Mutating a minibinder against a DinB-like domain-containing protein

Target sequence: MAATDELATLFLEFSRKKLLNQYWPRLRECVAPLTPEQLWWRPNPASNSIGNLLLHLNGNVRQWLVASFNKDEDKRDRPAEFAAKEGAIAAELLAKLSATLDAAAAVLDRLTVAELLAPYEIQGYHVRGLDAVYQVVEHFGLHYGQIAYITKSLTGRDLGFHKELNKSGRAH

Starting binder, 84 residues: MRKDIEIKIYAKNLDEELEKIIEKIFEKAYDLYVEKYGEDKNAKAYIYNHSDGVIAVTIENSKHMFLRIFDPKTMKLKKALDLR

A model of the two together, with the target as the first chain:
């Protein structure tokens, strides 16, 4: 394998690992036990809820990774991601994001060096395929950090909640 | 509860009565899943009991996501979503 091909393989494998094996499982653990009130809670009017951030993550991964590399129509409604205030429960948002991440994984498993080097126009930006993949991983990690922080803030207000958040319904 | 797929339960204050309700709901959801997609021992199931008045079940693999939301008092299906 040429050095360029090896580097692309390593980059794609690590990107996949960060999204699917590190950030996603931890994000699911944070969000899964939340009530609808906690899910849509905002610390102030200028801040987004966890629900907003989940919709935003879904839209970003779909637009930048799934649609762009599959050459699908870009149907993202970004303003709606931040306008949402209620309605969905954690299970619904997690199911949607899980399906999006499975589609993203399928893309990452097949991307080539040529696609990583090629130009794309995404959300009004002119980028290389490599930049789009990097941006998705970075963006996901950023908002995972925000979700984890907000979840801890909610746990701190409910002193009996934190131990249950760290357990599944089964011993392991 | 079924032991041939991986199951994870997200529930606050899980007691014996709630476990029995969850088991019945999971069995209903899994029967619907098998009816639609057939048996799949590699699927993973997630059960959620943190929403007011509902229990949600997801059953997923790399090809599809199956979500069913039930009323635990009536055992009736309230919402279905199939993704991918």
């Amino acid at each position: 394998m040429a050095a360029t091909d090896e580097l692309a393989t390593l980059f794609l494998e690590f990107s996949r690992k960060k999204l699917l094996n590190q950030y996603w499982p931890r994000l699911r653990e944070c969000v899964a036990p939340l009530t609808p009130e906690q899910l849509w809670w905002r610390p102030n009017p200028a801040s987004n809820s966890i629900g907003n951030l989940l919709l935003h993550l879904n839209g970003n991964v779909r637009q930048w990774l799934v649609a762009s590399f599959n050459k699908d129509e870009d149907k993202r409604d970004r303003p709606a991601e931040f306008a949402a205030k209620e309605g969905a429960i954690a299970a619904e948002l997690l199911a949607k994001l899980s399906a999006t991440l499975d589609a993203a994984a399928a893309v990452l498993d097949r991307l080539t060096v040529a696609e990583l080097l090629a130009p794309y126009e995404i959300q009004g930006y002119h980028v290389r395929g490599l930049d789009a993949v990097y941006q998705v991983v970075e963006h996901f990690g950023l908002h995972y950090g925000q979700i984890a922080y907000i979840t801890k803030s909610l746990t701190g207000r409910d002193l009996g909640f934190h131990k249950e958040l760290n357990k599944s319904g089964r011993a392991h | 509860m079924r032991k041939d797929i991986e199951i994870k339960i997200y529930a606050k204050n899980l007691d014996e009565e709630l476990e029995k309700i969850i088991e019945k709901i999971f069995e209903k959801a899994y029967d619907l899943y098998v009816e639609k997609y057939g048996e799949d021992k590699n699927a993973k199931a997630y059960i959620y009991n943190h929403s007011d008045g509902v229990i949600a079940v997801t059953i997923e693999n790399s090809k599809h996501m199956f979500l069913r939301i039930f009323d635990p008092k009536t055992m009736k299906l309230k919402k279905a979503l199939d993704l991918r």

The site is a mostly helical patch of the target, formed by the stretch from R28 to P36 and the stretch from I89 to D102. The binder meets it mainly with side chains from its strands. Structures and outcomes here are all computed, and no affinity is measured.

At the start, binder K8 and Y10 engage target E29, binder Y46 and E60 meet target R28, and binder Y48 lies against target A32, A91 and L94. Binder H50 reaches target P33 from a loop. Along the second stretch, binder L67, I69 and K79 gather around target E92, while binder M65 and L83 rest on target A95. Each step mutates the current lead, initially this starting binder, and is compared with it.

Step 1. For the binder carrying N13K/R84K, predicted association with the target is favored over the starting design. Both are binder loop positions. Residue 13 makes no lasting target contact before or after, and residue 84 goes from none to a glancing touch on target R62 and A99. Such thin contacts do not explain the gain, and neither mutation is tested alone. Both carry forward into the new lead.

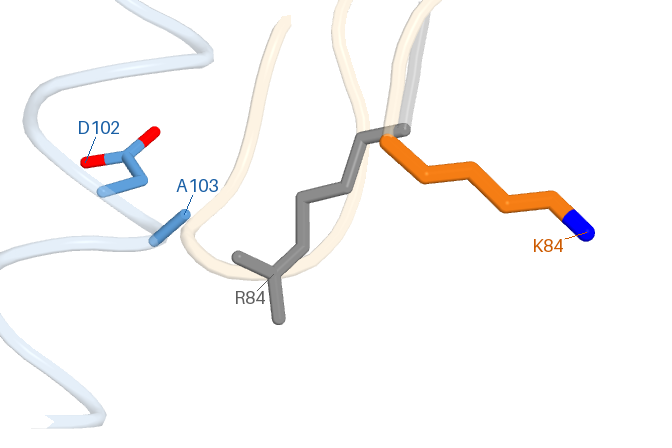
R84K near target D102 and A103, with the old side chain in gray, the new one in orange and target residues in blue. Here and below, any dashes link polar atoms that lie close in one sampled model; the discussion ignores those that don't recur across predictions.

Step 2. With A56L/K79Q, the modelled interaction is severely undermined, and the binder cannot be placed reliably. Binder A56, on strand 3, only grazes target I89 and A91, where leucine may be too bulky. Binder K79, on strand 5, forms a salt bridge with target E92 that neutral glutamine cannot reproduce. Either could be responsible, and the lead is unchanged.

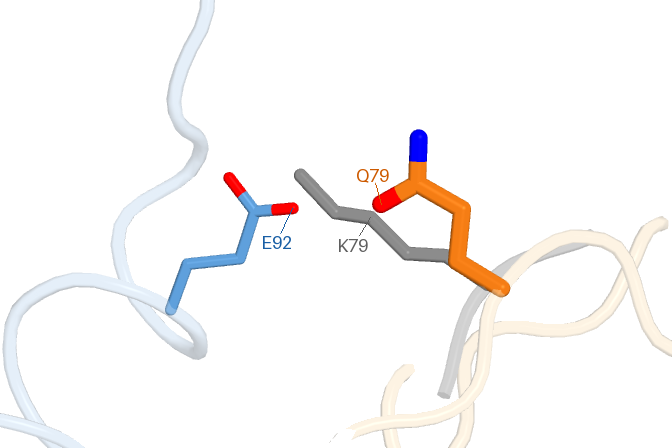
K79Q beside target E92, with the variant superimposed on the earlier design's pose.

Step 3. Y46M is predicted to hurt binding. On strand 2, methionine still lies against target R28 as the tyrosine does, but binder Y10 loses its packing against target E29. A flat ring may support the arginine and the neighboring binder side chains better than a flexible chain can. Y46 stays.

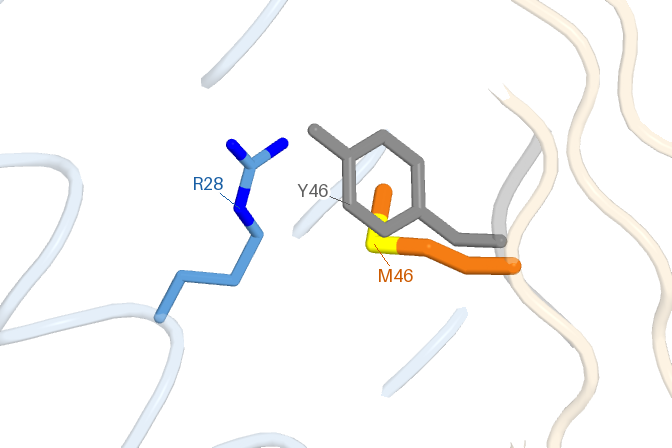
Y46M next to target R28.

Step 4. For the binder carrying V54M, predicted association is strongly disfavored relative to the current lead. The strand 3 valine brushes target I89, whereas methionine keeps no lasting contact, and binder I69 also loses its hold on I89. A new salt bridge from binder K84 to target D102 does not compensate. The compact, branched valine probably suits the strand and helps seat this edge of the interface, and it is kept.

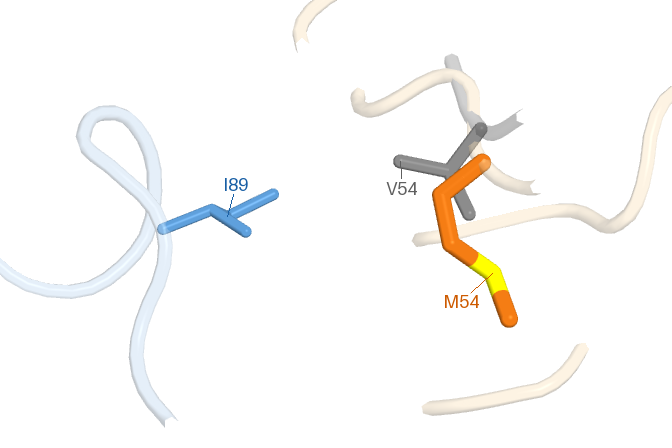
V54M near target I89.

Step 5. With P72A, the modelled interaction is reinforced. This binder loop position has no persistent target contact as either residue, yet binder K84 now settles against target A99 and D102. Removing proline's backbone constraint may let the binder adjust, though the contacts do not establish a cause. P72A joins the lead.

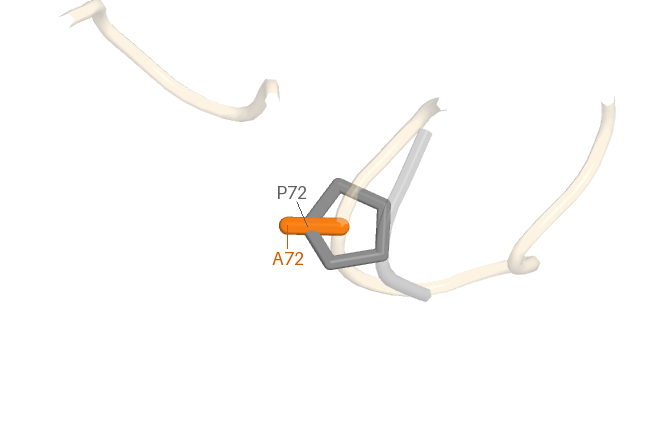
P72A, with no target residue close enough to be drawn.

Step 6. H50N/G53K is predicted to help binding. Binder H50 lies against target P33 and hydrogen bonds to its backbone. N50 hydrogen bonds to the backbone of both A32 and P33 and nestles against target L34, so a small amide seems well matched to this exposed main chain. Loop position 53 stays clear of the target as glycine or lysine.

Elsewhere, binder Y46 gains a hydrogen bond to target R28, while binder S51 leaves target P36 and I89, and binder K84 leaves target A99. N50 offers the more visible explanation, but its effect is not separated from that of K53. Both enter the lead.

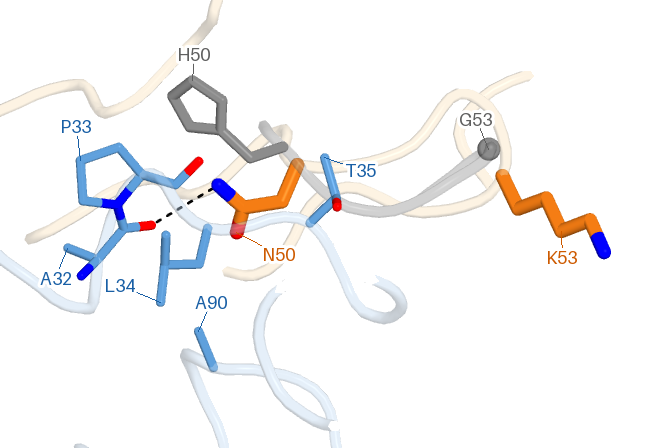
H50N/G53K with target A32, P33, L34, T35 and A90.

Step 7. For the binder carrying Y48V/I69F, predicted association is heavily disfavored, and no dependable bound structure emerges. Binder Y48, on strand 2, spans target A32, A91 and L94, a hydrophobic patch that valine is probably too short to cover. Binder I69, on strand 4, fits against target I89 and E92, where phenylalanine may crowd. The two effects cannot be separated, and neither mutation is kept.

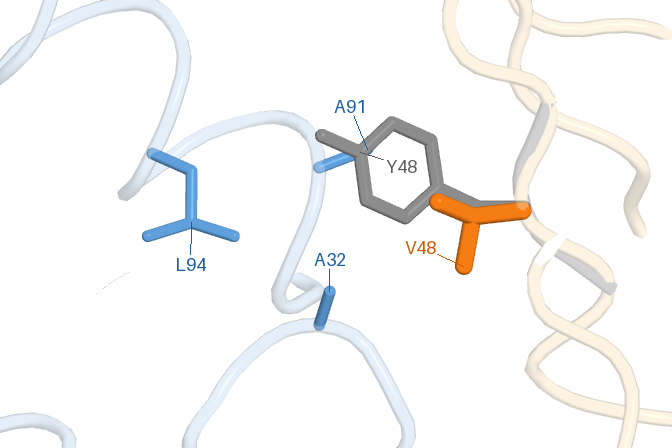
Y48V with target A32, A91 and L94, overlaid on the earlier design's pose.

Step 8. L67I/K79P badly undermines the modelled interaction, leaving the binder's placement uncertain. Binder L67, on strand 4, rests against target E92, and isoleucine moves its branch closer to the backbone. Proline at 79 removes the charge that pairs with E92 and may also distort the strand. The lead stands.

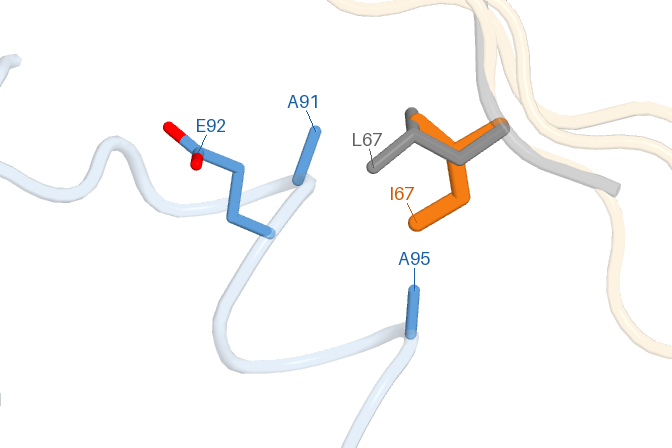
L67I with target A91, E92 and A95, overlaid on the earlier design's pose.

Step 9. N50M/E60T is predicted to hurt binding greatly, and it yields no trustworthy complex. Methionine lacks the amide that suits binder N50 to the target backbone at A32 and P33. Binder E60, on strand 3, forms a salt bridge with target R28 and a hydrogen bond with target S98, and threonine lacks both its charge and its reach. Two polar anchors change together, so the blame cannot be divided. Both mutations are dropped.

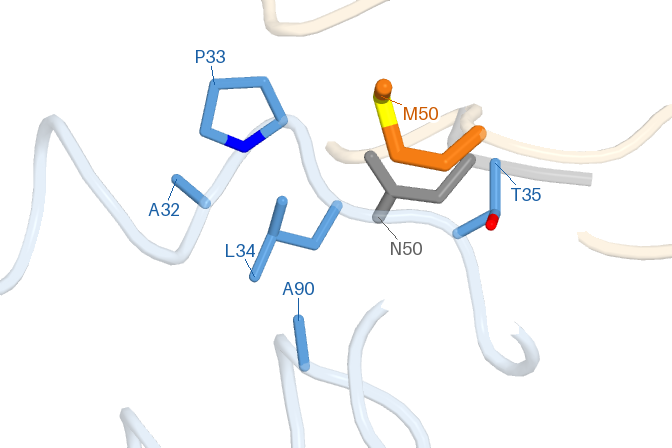
N50M with target A32, P33, L34, T35 and A90, overlaid on the earlier design's pose.

Step 10. For the binder carrying S62A/L67Q, predicted association falls far below the current lead, with no reliable docking arrangement. Binder S62, in a loop, only skims target D102, although its hydroxyl could matter to the loop itself. Glutamine at 67 puts a polar group where leucine lies against target E92, which may spoil the fit. Neither is isolated or retained.

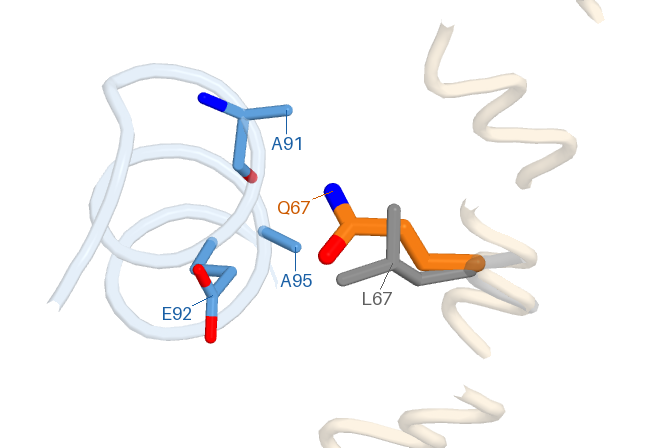
L67Q with target A91, E92 and A95, overlaid on the earlier design's pose.

Step 11. With L67I/L83F, the modelled interaction is sharply undermined, and the binding mode is unresolved. Binder L83, on strand 5, sits against target K96 and A99, where a rigid ring may fit poorly. L67I again reshapes the contact with target E92. Its presence in two such losses makes it suspect, but it has a companion mutation each time. Both leucines remain.

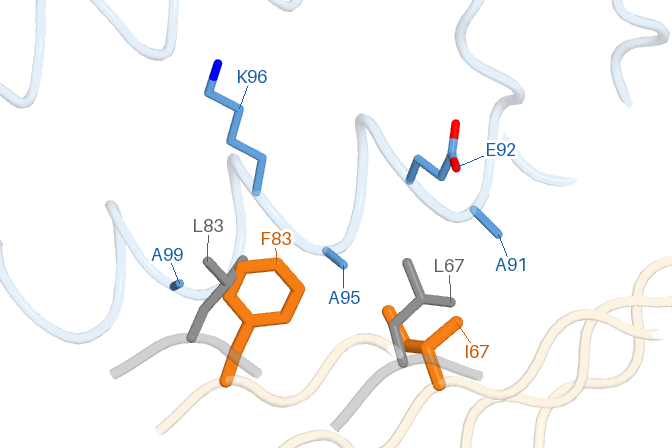
L67I/L83F with target A91, E92, A95, K96 and A99.

Step 12. A56M/L83R is predicted to do great harm to binding, and the binder finds no convincing position. Methionine, like the earlier leucine, adds bulk where binder A56 lightly meets target I89 and A91. Arginine at 83 replaces a hydrophobic contact with a positive charge near target K96. Crowding and repulsion are both plausible, and the lead is unchanged.

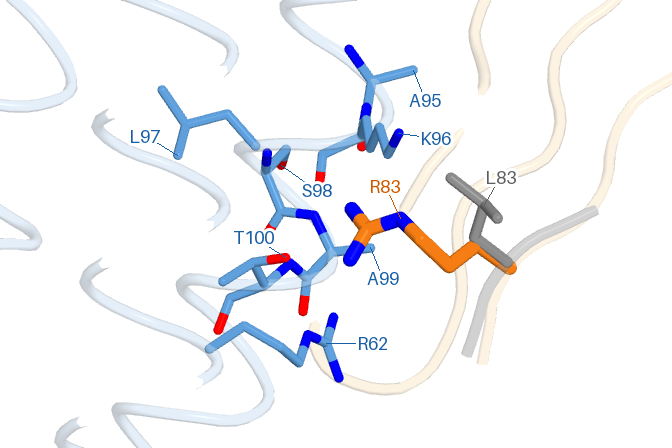
L83R with target R62 and A95 through T100, overlaid on the earlier design's pose.

Step 13. For the binder carrying E60Y, predicted association is strongly disfavored, and no credible complex forms. Binder E60 sits close to the like charge of target D102, so a neutral residue could relieve some repulsion. But tyrosine cannot form the salt bridge to target R28, and its ring may disturb the hydrogen bond to target S98. This single mutation suggests that those interactions outweigh the repulsion. E60 stays.

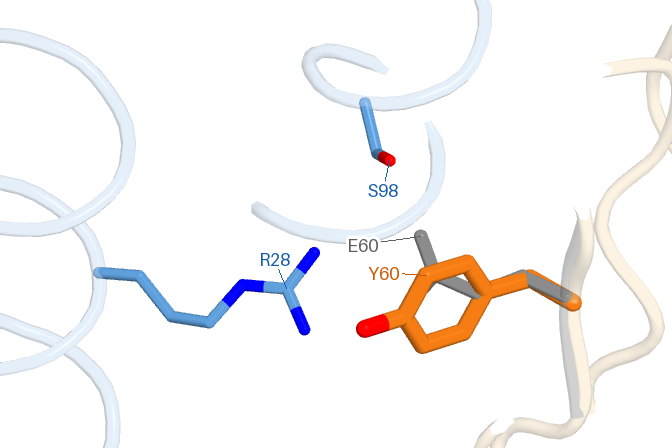
E60Y with target R28 and S98, overlaid on the earlier design's pose.

Step 14. K79L deeply undermines the modelled interaction, and the bound geometry becomes unreliable. Leucine offers hydrocarbon surface but no charge to pair with target E92. Here position 79 changes alone, supporting the inference that the salt bridge matters and that its loss contributes in steps 2 and 8. K79 stays.

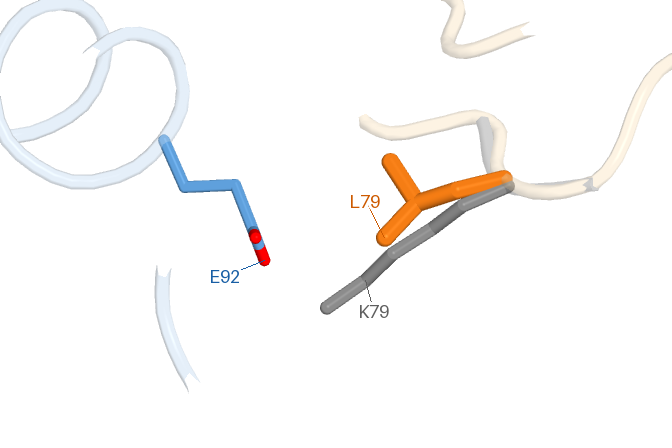
K79L beside target E92, overlaid on the earlier design's pose.

Step 15. I69Y/L83D is predicted to hurt binding substantially. Binder Y69 keeps the contact with target I89 and hydrogen bonds to target E92, but the salt bridge from binder K79 to E92 disappears. Binder D83 loses leucine's contacts with target K96 and A99, despite a charge opposite to the lysine's. The hydrogen bond to target R28 passes from binder Y46 to Y48, and binder L81 comes against E92. The lost salt bridge and hydrophobic contact probably outweigh these additions, and neither mutation is kept.

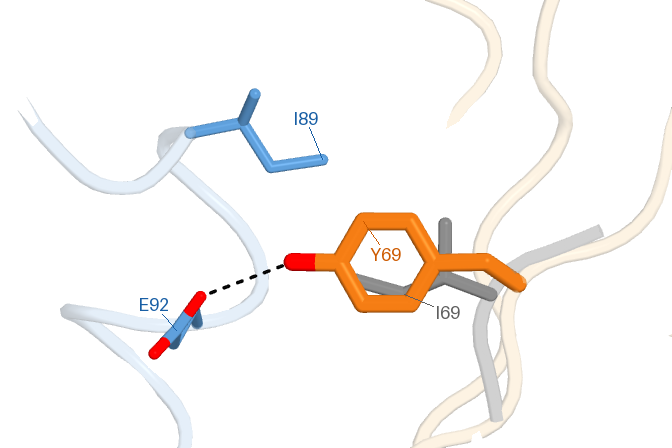
I69Y with target I89 and E92.

Step 16. For the binder carrying M65Y/K79R, predicted association is disfavored relative to the current lead. Binder R79 preserves the salt bridge with target E92. On strand 4, binder Y65 trades methionine's contact with target A95 for target S98, A99 and D102, hydrogen bonding to D102. Binder I69 loses E92 as L81 gains it, and the hydrogen bond to target R28 again moves from binder Y46 to Y48. The ring may shift the binder from a better seating, but the arginine could also contribute. Neither is carried forward.

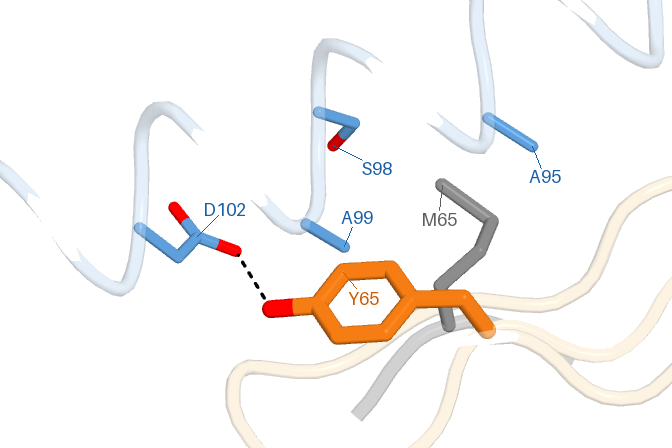
M65Y with target A95, S98, A99 and D102.

The best design overall is the lead from step 6, carrying N13K/H50N/G53K/P72A/R84K. Its modelled interface is confident, and it is predicted to bind far better than the starting binder.

Final binder: MRKDIEIKIYAKKLDEELEKIIEKIFEKAYDLYVEKYGEDKNAKAYIYNNSDKVIAVTIENSKHMFLRIFDAKTMKLKKALDLK

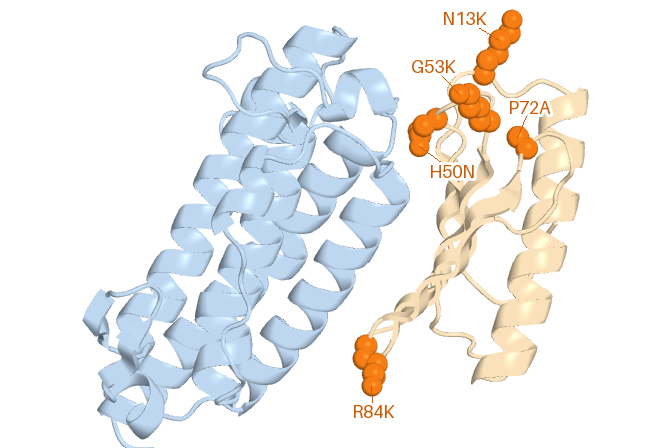
The final complex, with the target in pale blue, the binder in pale orange and side chains that differ from the start as orange spheres.

Against this target, the predictions favor a binder that keeps an acid at 60 for target R28 and S98, and a positive charge at 79 for target E92, with lysine the best supported. They favor tyrosine at 46 beside target R28 and compact valine at 54. These preferences have single mutations behind them. Binder K8 and Y10 hold target E29 in the final model but are never varied.

On the less direct evidence of paired mutations, the predictions favor a small amide at 50 for the target backbone at A32 and P33, and an aromatic ring at 48 over target A32, A91 and L94. Binder M65, L67, I69 and L83 supply aliphatic side chains along the target surface from I89 to A99. The changes to avoid are neutralizing 60 or 79, lengthening 54 and, more tentatively, enlarging 56 or putting rings or polar groups in that aliphatic row. The predicted gains all come from loop mutations that leave the strand residues intact, and an added hydrogen bond or salt bridge does not by itself signal a better design.